Mutations in a nanobody directed at a Chitinophaga PepSY-like domain

The site on this beta-lactamase-inhibitor-like PepSY-like domain-containing protein poses a mixed chemical problem. Its strands and loops present several arginines alongside acidic residues and hydrophobic side chains, so a binder must accommodate charged and nonpolar surfaces at close quarters. All structures and binding outcomes described here are computed predictions, and none comes from an assay.

Target sequence: MKRTLITAGVLLLSAMTTFANNTPGNNEDRKSRKEARKEARKADRNTVSDFTKGQFYEDFPAATNIRYEKTNYFDEVAFTLNGQRERAYYDIHNQLVGTTERKAFTDIPENAQREIEKKYKDYKIDSVLEYDDNEVNDTDMTMFDTAFDGADNYFVVLRKSSELLIVKVDMAGNVSFFKSMK

Starting nanobody (VHH): QVQLVESGGGSVQAGGSLRLSCAASGQTSDIYAVGWFRQAPGKEREGVAALKWSDGSTYYADSVKGRFTVSLDNAKNTVYLQMNSLKPEDTALYYCAASDWIIFLTIDPSKYDYWGQGTQVTVSA

Residues are numbered sequentially along each chain, not by an antibody scheme. Every mutation is in the binder, where positions 27–32 lie in CDR1, 52 and 59 in CDR2, and 100–114 in CDR3. Each step is made on, and compared with, the template: the best design so far.

Step 1 is Tyr32→Arg + Lys52→Thr + Trp101→Gln + Phe104→Asp. Tyr32 rests on target Arg102, and Lys52 hydrogen-bonds to the backbone of target Asp126. Trp101 lies across target Arg85, Glu86, Arg87, Thr100, Glu101, Arg102 and Leu129, while Phe104 meets the target's hydrophobic patch of Phe144, Leu164 and Met181. With these mutations, the binder is predicted to bind far less avidly. No reliable pose emerges, perhaps because two large rings are lost and a carboxylate faces nonpolar surface.

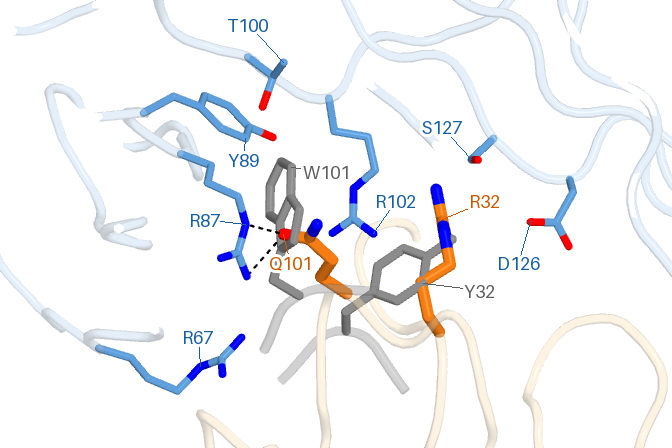
Trp101→Gln and Tyr32→Arg near target Arg87, Thr100 and Arg102, with old side chains gray, new ones orange and target residues blue. Only one of the repeated predictions is pictured each time, with dashes for its possible hydrogen bonds; the text goes by what most predictions agree on, which may be fewer bonds.

Step 2 is Asp30→Ser + Ile102→Gln + Ile103→Val + Asp113→Asn. Asp30 hydrogen-bonds to target Asn65 and Thr80 and pairs with Arg85. Ile102 and Ile103 form backbone hydrogen bonds to target Arg102 and Ser127, respectively, and Ile103 also touches Phe144. Asp113 pairs with target Arg67 but sits near Glu69. For this variant, the modelled interface binds better, and it becomes the template. Both backbone bonds persist, Val103 additionally reaches target Leu129, and binder Asp100 settles against Arg67. Asn113 stays on Arg67, while Ser30 only grazes Asn65. Relief of repulsion from Glu69 and a closer fit may outweigh the lost salt bridges, though no mutation can be credited alone.

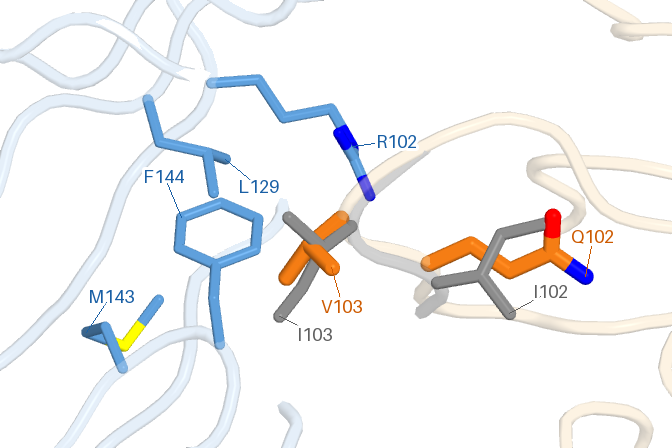
Ile103→Val and Ile102→Gln beside target Arg102, Leu129 and Phe144.

Step 3 is Ser29→Leu + Asp100→Asn + Gln102→Glu + Phe104→Leu. Ser29 has no lasting target contact, Asp100 forms salt bridges with target Arg67 and Arg85, Gln102 keeps its backbone bond, and Phe104 covers the hydrophobic patch. Following these mutations, the binder is expected to bind far more weakly. Its placement becomes uncertain. Asparagine retains aspartate's shape without its charge, so the missing salt bridges are one plausible cause, and the missing ring at 104 another.

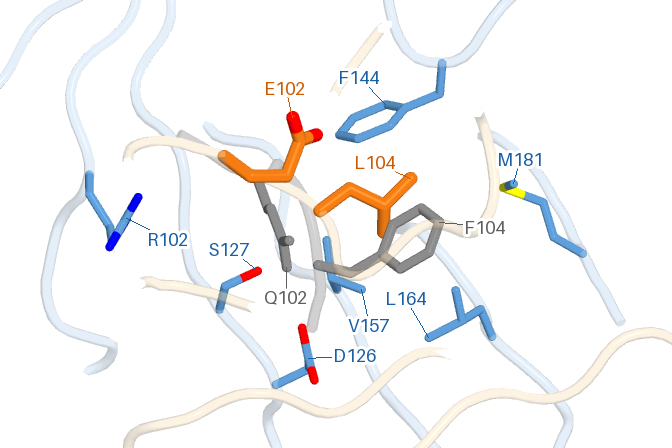
Phe104→Leu and Gln102→Glu with target Arg102, Phe144, Leu164 and Met181.

Step 4 is Tyr32→Phe + Gln102→Leu + Val103→Phe + Phe104→Ser. Tyr32 and Gln102 engage target Arg102, Val103 lies against Leu129 and Phe144, and Phe104 shares Phe144. The predicted effect, relative to the template, is to reduce binding greatly. Phe32 still contacts Arg102, but Leu102 scarcely does and loses the backbone bond. Phe103 extends to target Met143, whereas Ser104 retains only Leu164. A ring at 103 apparently cannot compensate for the losses on either side.

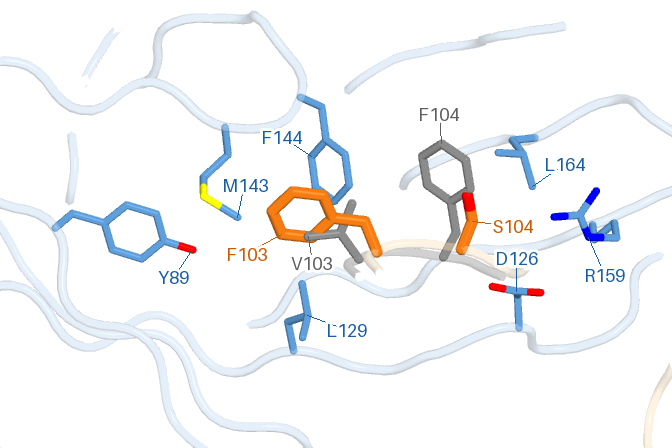
Val103→Phe and Phe104→Ser with target Leu129, Met143, Phe144 and Leu164.

Step 5 is Ser30→Glu + Tyr32→Gln + Phe104→Lys + Leu105→Tyr. Ser30 brushes target Asn65, Tyr32 lies on Arg102, Phe104 occupies the patch, and the Leu105 backbone hydrogen-bonds to target Asp126 and Arg159. In summary, the prediction is a large setback. No convincing complex forms, possibly because lysine brings a charge onto nonpolar surface close to target Arg159.

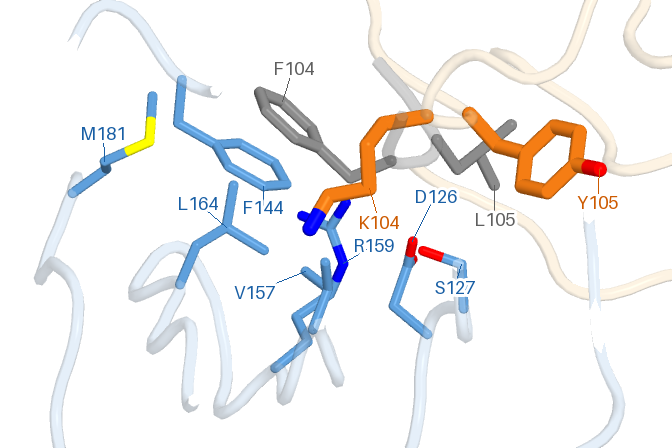
Phe104→Lys and Leu105→Tyr, overlaid on the template's pose, near target Asp126, Phe144 and Arg159.

Step 6 is Ser30→Leu + Tyr114→Arg. Both original residues make only glancing contact, Ser30 with target Asn65 and Tyr114 with Arg67. The computed call is that binding is up, and this variant becomes the template. Leu30 nestles against target Asn65 and Arg85, while Arg114 has no persistent contact. An arginine's aliphatic stem can support a hydrophobic neighbour, making Leu30 the likelier contributor, although the two mutations are not tested apart.

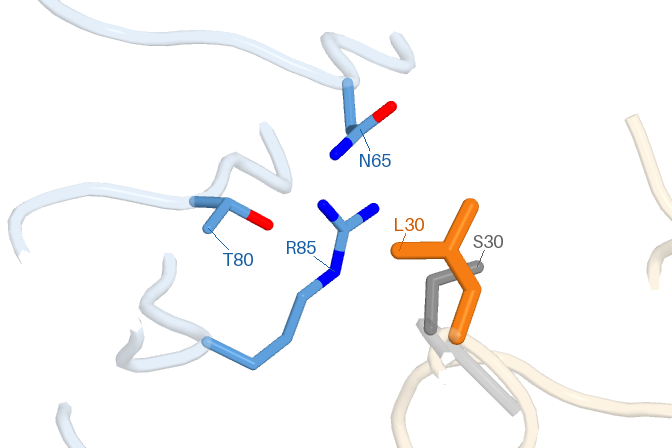
Ser30→Leu beside target Asn65, Thr80 and Arg85.

Step 7 is Leu30→Gln + Leu105→Arg. Leu30 leans on target Asn65 and Arg85, and Leu105 binds Asp126 and Arg159 through its backbone. With this pair, the model suggests that the binder may well bind far less avidly. It finds no dependable position. Glutamine may pack less well at 30, and Arg105 could be repelled by Arg159 or disturb the loop that presents the backbone.

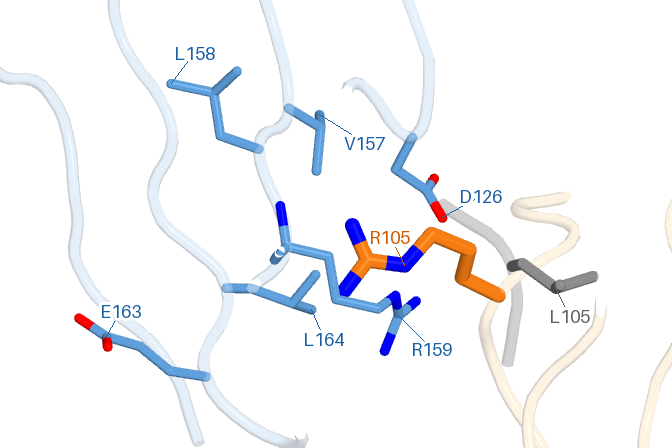
Leu105→Arg, overlaid on the template's pose, near target Asp126, Arg159 and Leu164.

Step 8 is Trp101→Asn + Phe104→His. Trp101 spans target Arg85 to Arg87, Thr100, Glu101 and Leu129, and Phe104 sits on Phe144, Leu164 and Met181. For this variant, the interface is predicted to bind much worse. The pose is unresolved. Both replacements are smaller and more polar, which suggests that the buried surface of one or both rings matters.

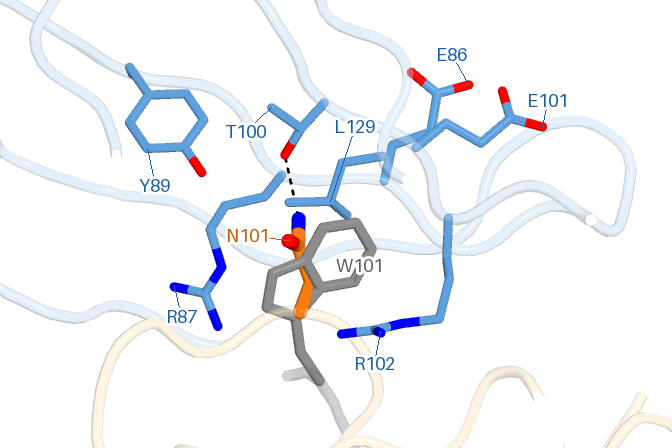
Trp101→Asn among target Glu86, Arg87, Thr100 and Leu129.

Step 9 is Tyr32→Trp + Phe104→Ile, replacing the rings on target Arg102 and on the hydrophobic patch. Following these mutations, the binder is computed to bind more weakly. Trp32 remains on Arg102, and Ile104 keeps Phe144, Leu164 and Met181 while adding target Val157. These contacts do not explain the decline, though a branched side chain may fit less snugly than a flat ring.

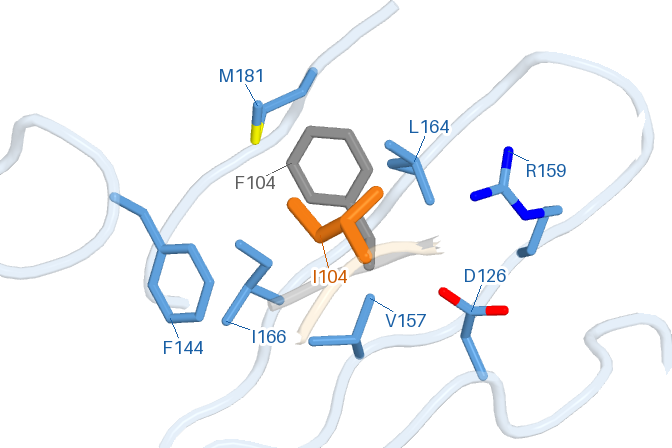
Phe104→Ile, with the template overlaid on the new pose, among target Phe144, Val157, Leu164 and Met181.

Step 10 is Gln27→Tyr + Gln102→Asp + Phe104→Val + Asn113→Asp. Gln27 hydrogen-bonds to target Asn65, Gln102 bonds to Arg102, Phe104 fills the patch, and Asn113 touches Arg67. The expected effect is to reduce binding sharply. No trustworthy arrangement is found. Valine may be too short for the patch, and Asp113 could restore the repulsion from target Glu69.

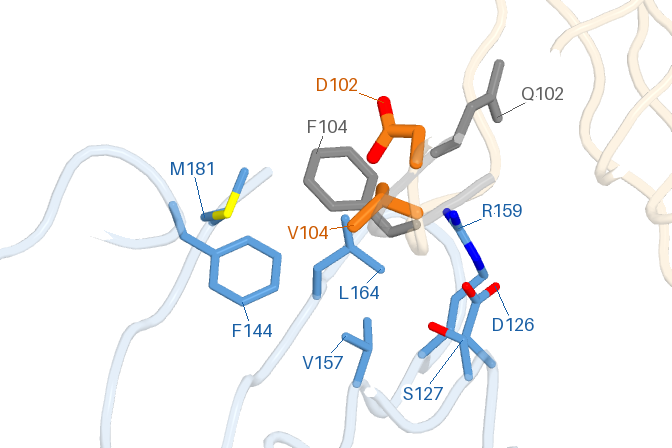
Phe104→Val and Gln102→Asp with target Ser127, Phe144, Leu164 and Met181.

Step 11 is Asp100→Ile + Val103→Tyr. Asp100 bridges target Arg67 and Arg85, and Val103 contacts Ser127, Leu129 and Phe144. Overall, this is a major predicted setback. Tyr103 gains a hydrogen bond to target Tyr89 and contact with Met143, but Ile100 hardly reaches either arginine. Binder Leu30 also leaves Arg85, and Trp101 leaves Thr100 and Glu101. Lost charge pairing, added bulk or both probably loosen the surrounding interface.

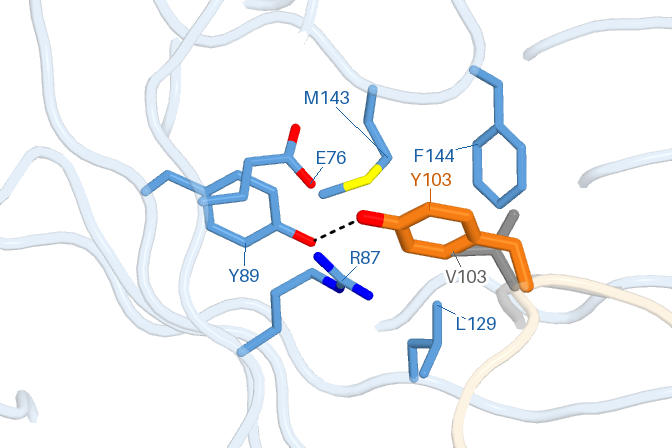
Val103→Tyr with target Tyr89, Leu129, Met143 and Phe144.

Step 12 is Asp100→Gln + Val103→His, again at the residues facing the arginine pair and target Leu129 and Phe144. The call from the model is that binding is far down. The binder cannot be placed with any assurance. Glutamine can hydrogen-bond but cannot offset the arginines' charge, and histidine may be too bulky or polar for the space valine occupies.

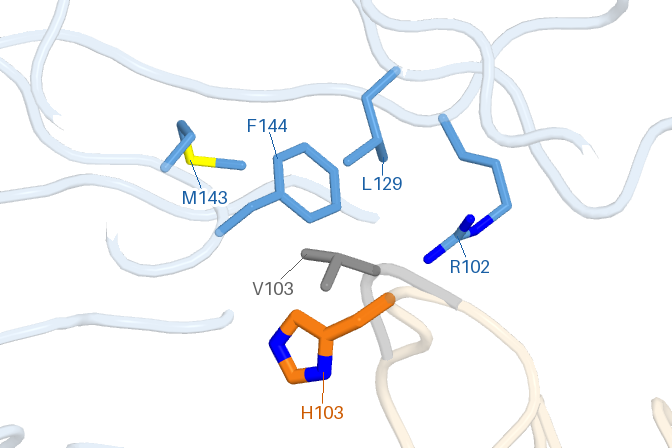
Val103→His, overlaid on the template's pose, beside target Leu129, Met143 and Phe144.

Step 13 is Leu30→Ile + Tyr32→Arg + Asp100→Gly + Gln102→Arg. Leu30 contacts target Asn65 and Arg85, Asp100 pairs with Arg67 and Arg85, and Tyr32 and Gln102 meet Arg102. With these mutations, predicted binding is far less avid. No well-defined complex results. Removing an acid while adding two arginines near target Arg102 plausibly creates repulsion.

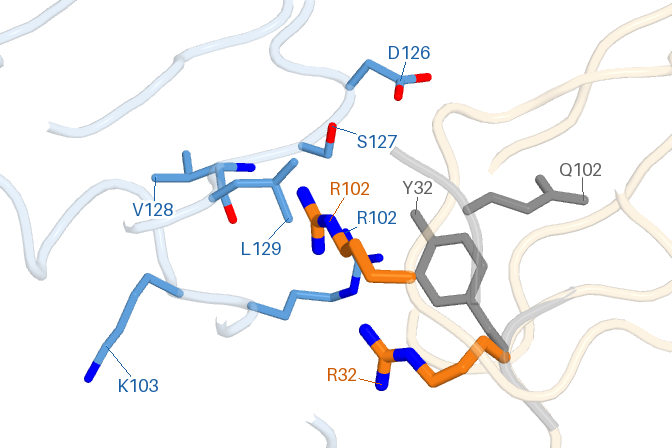
Tyr32→Arg and Gln102→Arg, overlaid on the template's pose, near target Arg102, Lys103 and Asp126.

Step 14 is Tyr32→Phe + Trp101→Tyr. Tyr32 rests on target Arg102, and Trp101 covers its broad strand surface. For this variant, the computed interface binds worse. The binder shifts, Phe32 stays on Arg102, and Phe104 picks up target Val157. Tyr101 hydrogen-bonds to target Thr100 but packs only against Arg87, suggesting that the new bond does not repay the coverage lost with the indole.

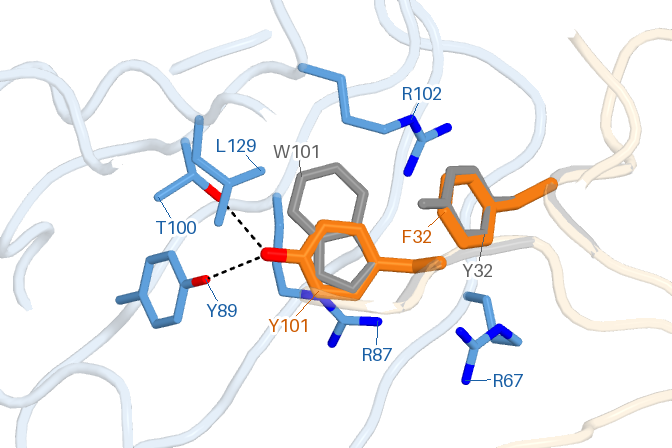
Trp101→Tyr and Tyr32→Phe, with the template overlaid on the new pose, near target Arg87, Thr100 and Arg102.

Step 15 is Tyr32→Phe + Lys52→Arg + Trp101→Tyr + Gln102→Leu. This repeats the preceding pair and also replaces Lys52, bonded to the target Asp126 backbone, and Gln102, bonded to target Arg102. Following these mutations, the binder is predicted to bind more weakly than the template. Arg52 adds a salt bridge to Asp126, and Tyr101 lies along Arg85 to Arg87 and bonds to Thr100. However, Tyr101 misses Glu101 and Leu129, Leu102 loses the backbone bond, and Leu30 leaves Arg85. These losses seem to outweigh the polar gains.

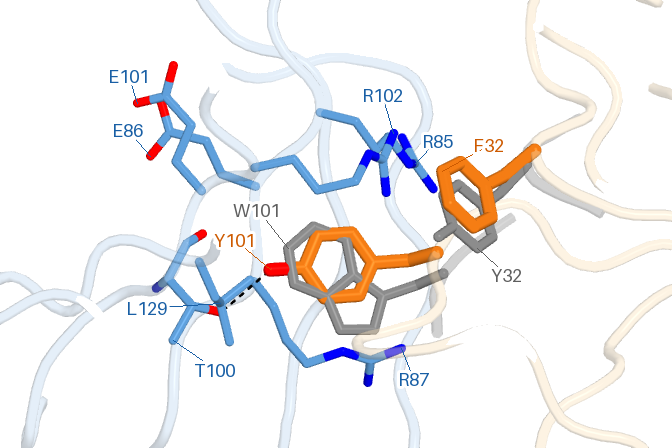
Trp101→Tyr and Tyr32→Phe with target Arg85, Arg87, Thr100 and Arg102.

Step 16 is Asp100→Thr + Trp101→Gln + Gln102→Tyr + Val103→Tyr. This CDR3 stretch runs from target Arg67 and Arg85, across Thr100 and Arg102, to Ser127 and Phe144. The predicted effect is to reduce binding severely. No credible pose remains, probably because the acid and the indole disappear together while their neighbours grow.

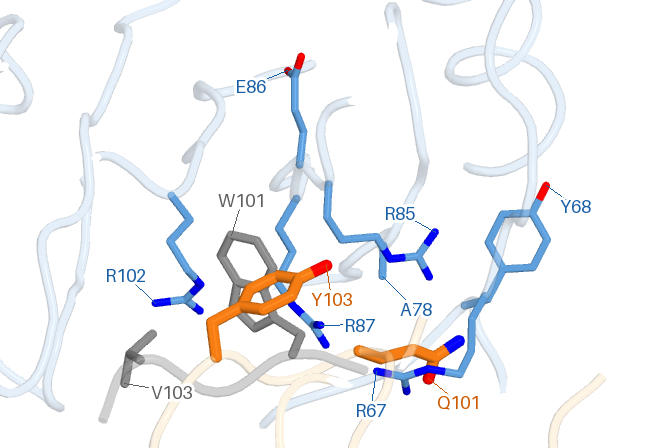
Trp101→Gln and Val103→Tyr, overlaid on the template's pose, with target Arg67, Arg85, Arg87 and Arg102.

The best design overall is that of step 6, carrying Asp30→Leu + Ile102→Gln + Ile103→Val + Asp113→Asn + Tyr114→Arg. It is predicted to bind far better than the starting nanobody, with a confidently modelled interface.

Final nanobody: QVQLVESGGGSVQAGGSLRLSCAASGQTSLIYAVGWFRQAPGKEREGVAALKWSDGSTYYADSVKGRFTVSLDNAKNTVYLQMNSLKPEDTALYYCAASDWQVFLTIDPSKYNRWGQGTQVTVSA

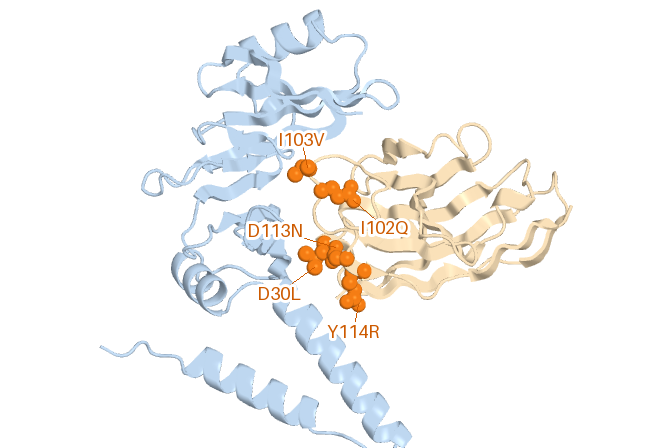
The whole final complex, with the target pale blue, the binder pale orange and side chains that differ from the start as orange spheres.

The predictions favor an interface carried by binder positions 100–105, although every step combines mutations and individual preferences remain inferences. Position 100 calls for an acid between target Arg67 and Arg85, 101 for tryptophan's broad ring, and 104 for phenylalanine on Phe144, Leu164 and Met181. Gln102, a compact Val103 and Leu105 preserve backbone hydrogen bonds to the target strands. Around this core, the favored design keeps Gln27 on target Asn65, Tyr32 on Arg102, Lys52 at Asp126 and Tyr59 on Arg159, with leucine at 30 and a neutral residue at 113. The predictions argue against neutralizing position 100, shrinking or charging the aromatic anchors, placing rings at 103, and putting positive charge beside target Arg102 or Arg159.